Mutating a nanobody against a Bacteroidota restriction enzyme domain protein

The target is a type I restriction enzyme R protein N-terminal domain-containing protein from Bacteroidota: MFSPTPLNLPPFKARISKKNNAIYIFDELRKKELVLTPEEWVRQHWINYLSMIKNYPKALMNIEGGLRLNSLQRRSDLLIYNSKGHKIVLAEFKAPHVKITQKVFEQIANYNSVHRIPYLLVSNGINHYYCKVDFDRESYEFIEEIPAYEEIG

The starting nanobody is: QVQLQESGGGLVQAGGSLRLTCALSERISDDDSLGWFRQPPGKEREFVASLSGSGDDSHYTDSVKGRFTISRDNAENTLYLQMNSLKTEDTAVYYCAALLFNFGRYSYFRRYWGQGTQVTVSS

Backbone model:
Amino acid sequence: MFSPTPLNLPPFKARISKKNNAIYIFDELRKKELVLTPEEWVRQHWINYLSMIKNYPKALMNIEGGLRLNSLQRRSDLLIYNSKGHKIVLAEFKAPHVKITQKVFEQIANYNSVHRIPYLLVSNGINHYYCKVDFDRESYEFIEEIPAYEEIG
Amino acid sequence: QVQLQESGGGLVQAGGSLRLTCALSERISDDDSLGWFRQPPGKEREFVASLSGSGDDSHYTDSVKGRFTISRDNAENTLYLQMNSLKTEDTAVYYCAALLFNFGRYSYFRRYWGQGTQVTVSS
């Protein structure tokens, strides 16, 4: 029986398996089983929410590194593209017990000074933060929700 | 709008030291962040070091750890970058930067840049 911390996100029917004394979750994006960690639990909930509720195509989602300024830039984060190949959303996920602080936004801003991604999503599964980027002012405005794909794609 | 002005750049031989200074036009809060970036010739601007507004928390890119020290003088409202054991690959235009958080009816955070100062490390 697997019963992780309840999240402030709609539940979904995750593909869970147990082997070698570890619990695994199937990741549709990478087409493989991953060790289920609290952070991975958050990430998989967001992939489901973004695809099923906000209509972001899974085919345009990519878990490739390049975030965490001041650490390895190759950490996996969720990047979402539009059909023209532009990066439109950069997401950073934390485990539910990790407090989201200004440090996370500083790290994202440092990364984004080069990559110029117009929307940011930061979440620990309990608290969610969204920013719209004004590139002319290098300003990040906190907004109330991530827009649907149809609005920004 | 905070204004940032760098000084202290110049020509220095490899192995030498240089201290960069950044004057800020306004005081910043503990929630804000200050930092140094650099743009090597023909390359994109890259992160060098950051310091929290409180002065308690600093971070460095791996290539400068142990050689560069970021610090500030609260009384003079000034940010420093002490660069020791300089290498030719440290040659770049160095930029002072601030990231200011505004909490109110509209919440946002915004990056501000200085004009840059050239550092050239000769072999």

The target site has a helical part, including Q102, K103, F105, E106, A109 and N110, and a strand from E138 to F142, preceded by the loop residue R137. The nanobody's CDR3 loop pairs with the strand and reaches the helical part, which CDR1, CDR2 and the framework also touch. Residues are numbered sequentially along each chain, without an antibody scheme. All structures and binding effects here are computed, not measured.

1. The first mutant combines S107A and F109N in CDR3, for a large predicted loss. Originally, S107 hydrogen-bonds to the backbone of target F142, while F109 nestles against target F105, C131, Y140 and F142. The mutant cannot be placed reliably. Putting a polar amide in that hydrophobic patch is a plausible cause, though the mutations are not separated.

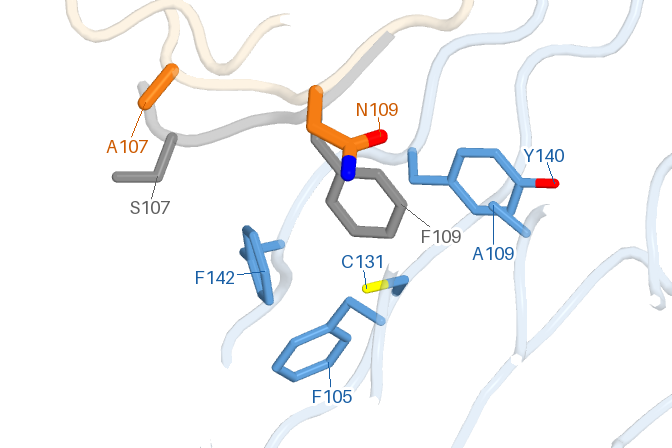
S107A and F109N overlaid on the earlier pose near target F105, Y140 and F142, with old side chains gray, new ones orange and target residues blue. Throughout, dashed lines are the polar contacts of just the one model drawn; some don't hold up in repeat predictions, and the text doesn't count them.

2. L99D, in CDR3 of the starting design, is expected to hurt greatly. Leucine rests against target E106 and A109, and with aspartate no dependable binding arrangement emerges. This particular loop sequence may not accommodate trading nonpolar contact for a charge.

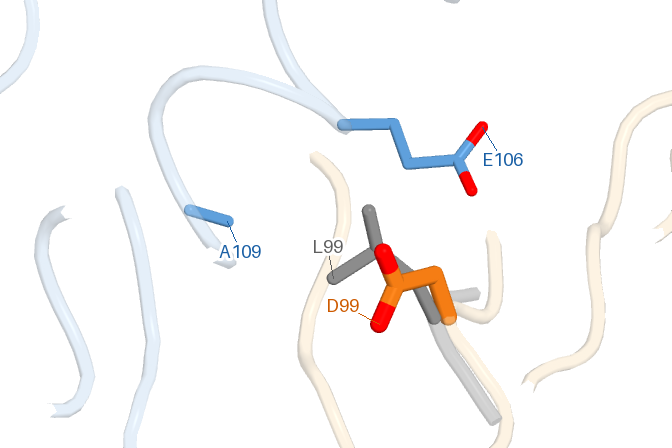
L99D overlaid on the earlier pose beside target E106 and A109.

3. Pairing S33D in CDR1 with R111N in CDR3 brings a large predicted loss. S33 hydrogen-bonds to target E106, and R111 to target N110 and the E138 backbone. The new contacts are uncertain, but aspartate could repel E106, and asparagine may be too short to reach N110.

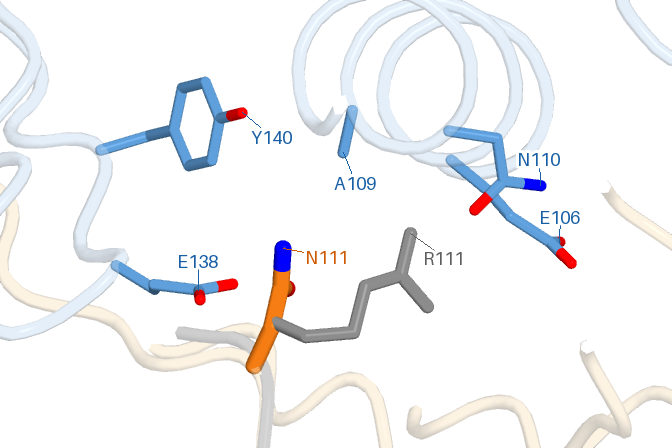
R111N overlaid on the earlier pose near target E106, N110 and E138.

4. L99S and F101L, both in CDR3, are expected to hurt badly. The original side chains cover target Q102, F105, E106 and A109. The mutant has no clear placement, perhaps because the smaller replacements leave this helical surface poorly covered.

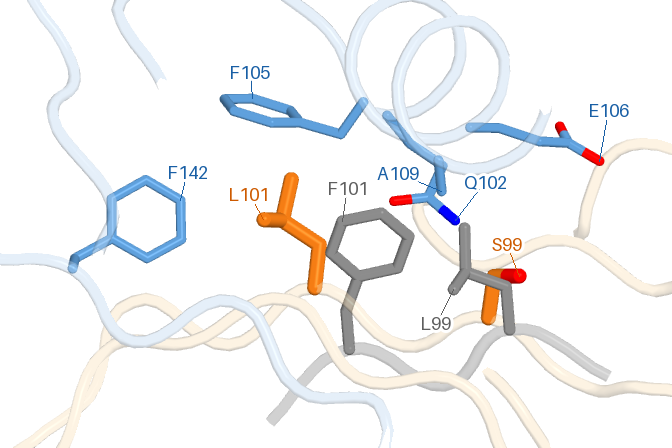
L99S and F101L with target Q102, F105, E106 and A109.

5. F101W and S107P in CDR3 give a predicted gain, making this the best design so far. Tryptophan keeps the contacts with target Q102 and F105, reaches F142 and hydrogen-bonds to E106, as its larger ring and NH group allow. Proline retains the backbone bond to target F142 and may stiffen the loop. Either could be responsible. Elsewhere, binder D31, E44 and H59 gain contacts with target Q102, V114 and K103 respectively, while binder S50 and R110 lose hydrogen bonds and F109 leaves target C131.

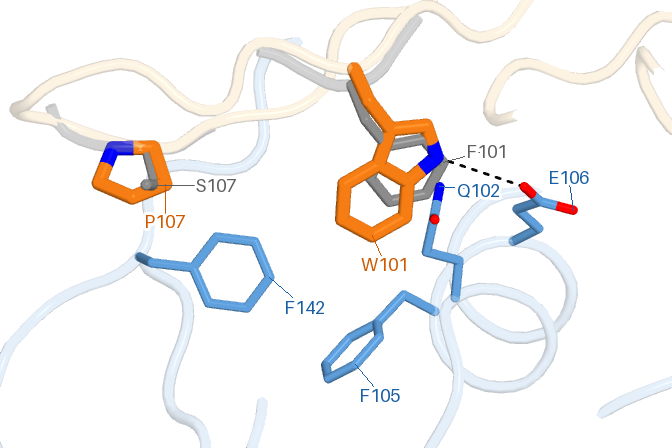
F101W and S107P with target Q102, F105, E106 and F142.

6. Adding H59S in CDR2 and F103Y in CDR3 is expected to help, and both are carried forward. Serine keeps histidine's hydrogen bond to target K103 with less bulk. Where phenylalanine only grazes target Q102, tyrosine hydrogen-bonds to it. A hydroxyl suits that amide, although the benefit cannot be assigned to one mutation.

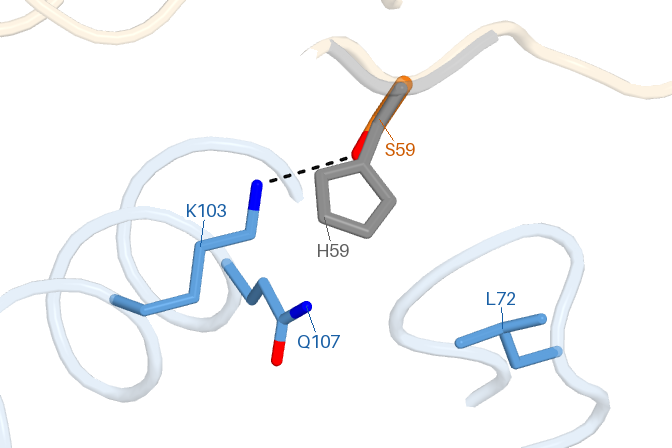
H59S with target L72, K103 and Q107.

7. P107G with F109Y in CDR3 produces a large predicted loss against mutant 6. P107 and F109 pair with the target strand at F142 and Y140, and the mutant's position is unresolved. Glycine may loosen the loop, and tyrosine's hydroxyl may fit poorly among the target's aromatic rings.

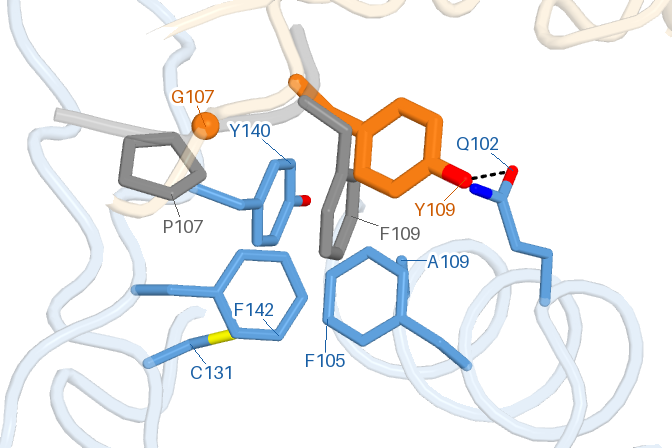
P107G and F109Y with target F105, Y140 and F142.

8. The CDR3 mutations Y103R and F109I are expected to hurt substantially. Arginine only brushes target Q102, losing tyrosine's hydrogen bond. Isoleucine keeps the backbone bond to target Y140 and contact with F142, but no longer packs against F105 or Y140. This suggests that preserving strand pairing is not enough.

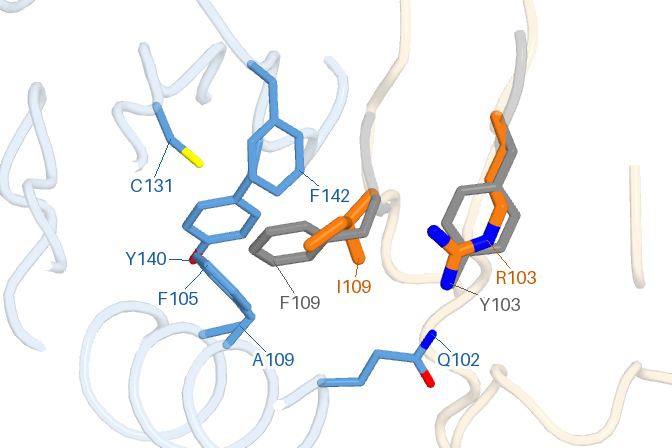
Y103R and F109I with target Q102, F105, Y140 and F142.

9. D57S in CDR2 and F109V in CDR3 yield a large predicted loss. Serine cannot reproduce D57's salt bridge to target K103, and valine probably cannot span the aromatic patch as F109 does. No trustworthy model of the complex is available to confirm either idea.

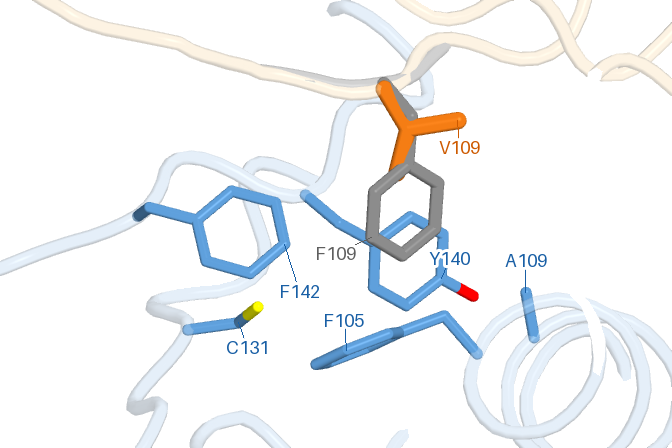
F109V with target F105, Y140 and F142.

10. Combining D32K in CDR1 with F109Y is expected to hurt severely. D32 has no consistent target contact, whereas F109 lies against target F105, Y140 and F142. The new contacts are unknown. Together with mutant 7, this casts suspicion on the added hydroxyl, but the charge reversal could also matter.

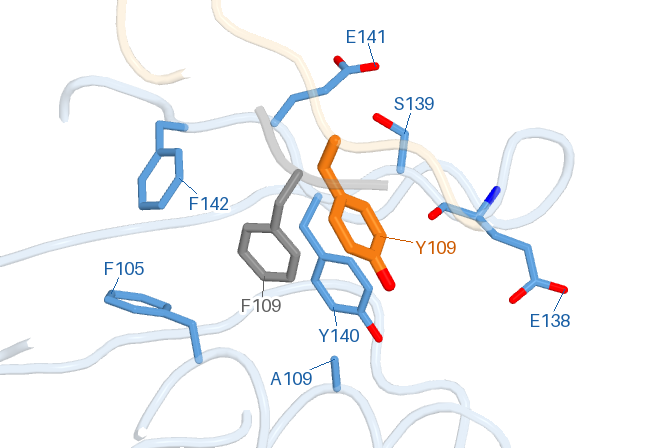
F109Y overlaid on the earlier pose near target F105, Y140 and F142.

11. With S33H in CDR1 and D57Y in CDR2, the predicted loss is large. S33 sits against target E106 and D57 pairs with target K103. The mutant finds no convincing fit; histidine may crowd the glutamate, while tyrosine lacks the charge that complements the lysine.

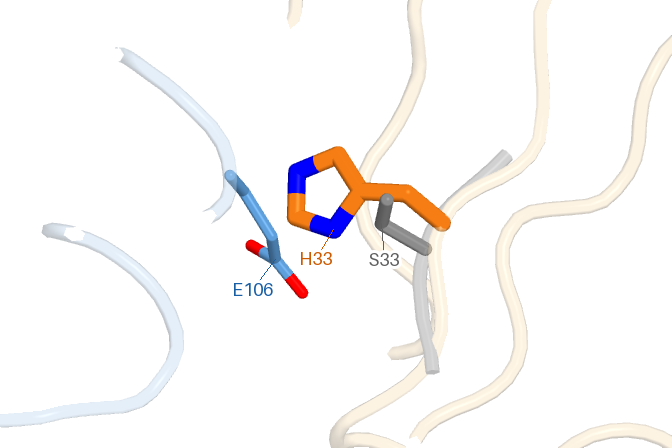
S33H beside target E106.

12. L99D, now made in CDR3 of mutant 6, gives a predicted gain and becomes the best design so far. Aspartate still touches target E106, bringing like charges close, and gives up target A109. Binder S33 and W101 pick up hydrogen bonds to E106, and the D31 backbone bonds to target Q102 in place of packing. Binder F109 and W113 lose packing against target F142 and E138 respectively. These contacts do not clearly explain the gain. The contrast with mutant 2 suggests that the intervening mutations change what position 99 accepts.

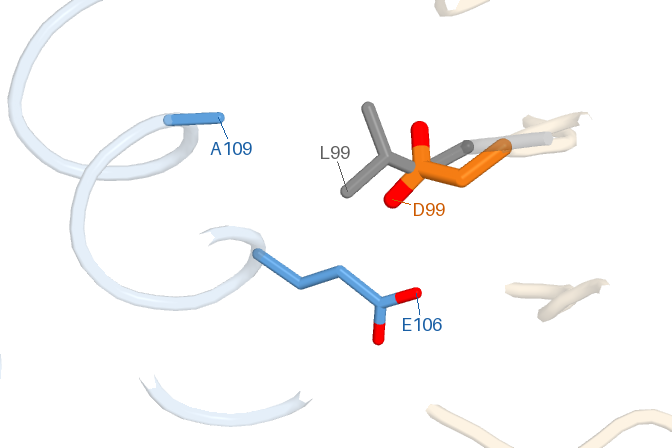
L99D beside target E106 and A109.

13. R110E in CDR3 is expected to hurt greatly relative to mutant 12. Arginine lies against target R137 and S139. Glutamate might seem a better partner for R137, yet the mutant has no reliable placement. Simple charge pairing does not explain this result.

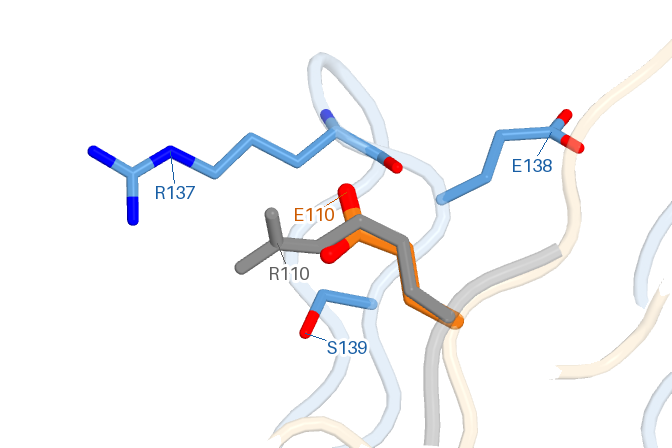
R110E overlaid on the earlier pose near target R137, E138 and S139.

14. On its own, Y108I in CDR3 causes a large predicted loss. Tyrosine leans on target E141, while isoleucine's contacts cannot be established. A flat ring may cover this part of the strand better than a short, branched side chain.

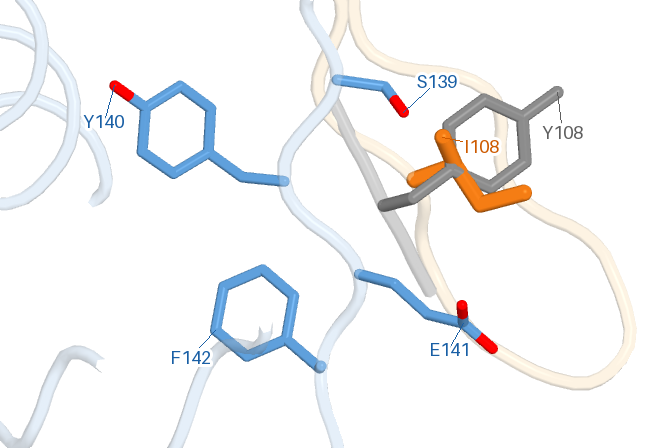
Y108I with target S139, Y140, E141 and F142.

15. Changing CDR3 by P107M and F109S is expected to hurt badly. P107 meets target F142, and F109 now meets target F105, A109 and Y140. The mutant's arrangement is uncertain, but serine likely leaves the hydrophobic patch unfilled, and methionine lacks proline's backbone restraint.

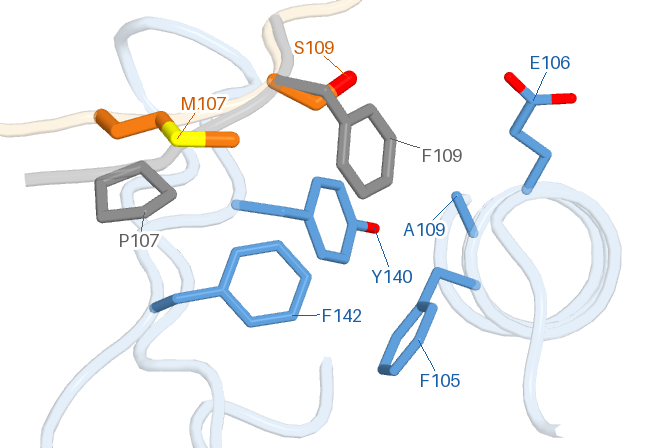
P107M and F109S overlaid on the earlier pose near target F105, A109, Y140 and F142.

16. D57Q in CDR2 plus W101L in CDR3 leads to a large predicted loss. D57 forms the salt bridge with target K103, and W101 spans target Q102, F105, E106 and F142. No credible complex emerges, possibly because glutamine is uncharged and leucine has neither the broad ring nor its hydrogen-bond donor.

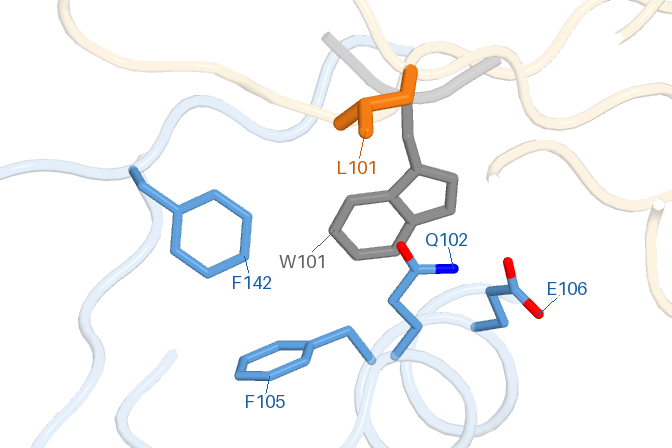
W101L overlaid on the earlier pose near target Q102, F105, E106 and F142.

17. Together, Y108H and R110N in CDR3 are expected to hurt substantially. Y108 covers target E141, and R110 covers target R137 and S139. The smaller replacements may offer too little surface along the strand, though their positions are unresolved.

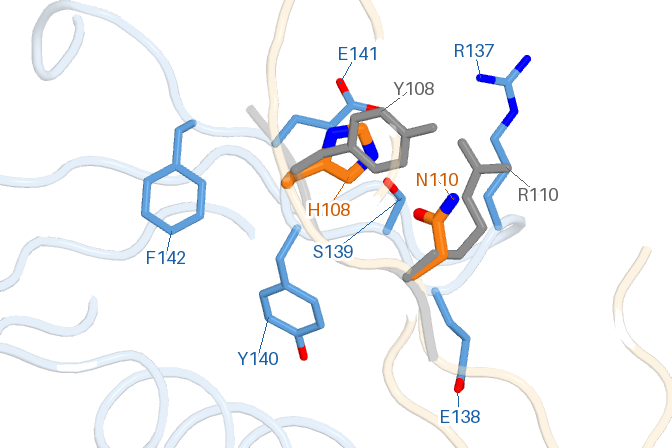
Y108H and R110N overlaid on the earlier pose near target R137, S139 and E141.

18. For D31G in CDR1 with R110I in CDR3, the result is a large predicted loss. D31 bonds to target Q102 through its backbone, which glycine could in principle do, while isoleucine lacks arginine's reach toward target R137. The mutant cannot be positioned with confidence, but the outcome fits a preference for arginine at 110.

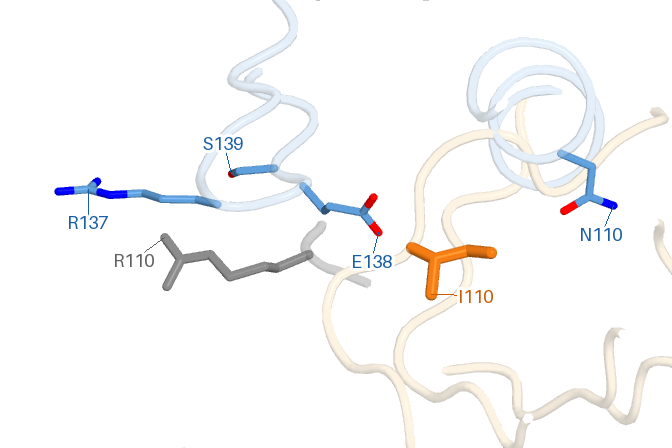
R110I overlaid on the earlier pose near target R137, E138 and S139.

The best design overall is mutant 12, which carries H59S, L99D, F101W, F103Y and S107P for a large predicted gain over the start: QVQLQESGGGLVQAGGSLRLTCALSERISDDDSLGWFRQPPGKEREFVASLSGSGDDSSYTDSVKGRFTISRDNAENTLYLQMNSLKTEDTAVYYCAADLWNYGRYPYFRRYWGQGTQVTVSS

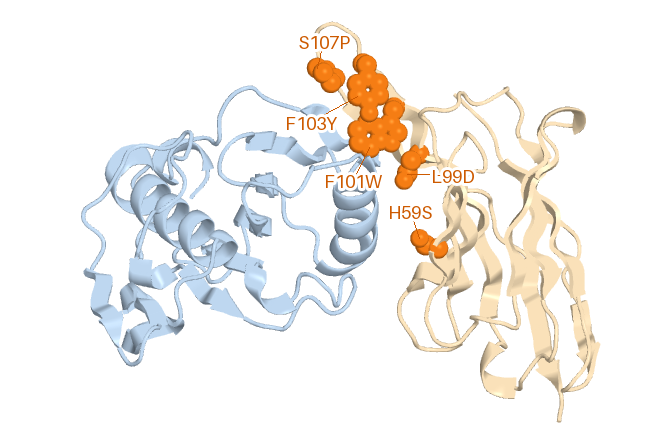
The final complex, with the target pale blue, the binder pale orange and side chains that differ from the start as orange spheres.

Along the target strand, the predictions favor a CDR3 whose positions 107, 109 and 111 pair backbone to backbone with target F142, Y140 and E138. The preferred side chains are proline at 107, tyrosine at 108, phenylalanine at 109 against the hydrophobic patch, and arginine at 110 and 111. Single mutations support Y108 and R110; the other preferences rest on paired changes.

On the helical part, the predictions favor a broad ring with a hydrogen-bond donor at binder position 101, tyrosine at 103 for target Q102, a small polar residue at 33 for target E106, and aspartate at 57 with serine at 59 for target K103. Aspartate at 99 is favored only in the design that already has the other retained mutations, so it should not be copied in isolation. The changes to avoid, on these predictions, are shrinking the rings at 101, 108 or 109, adding polarity at 109, removing the charge at 57 and replacing R110.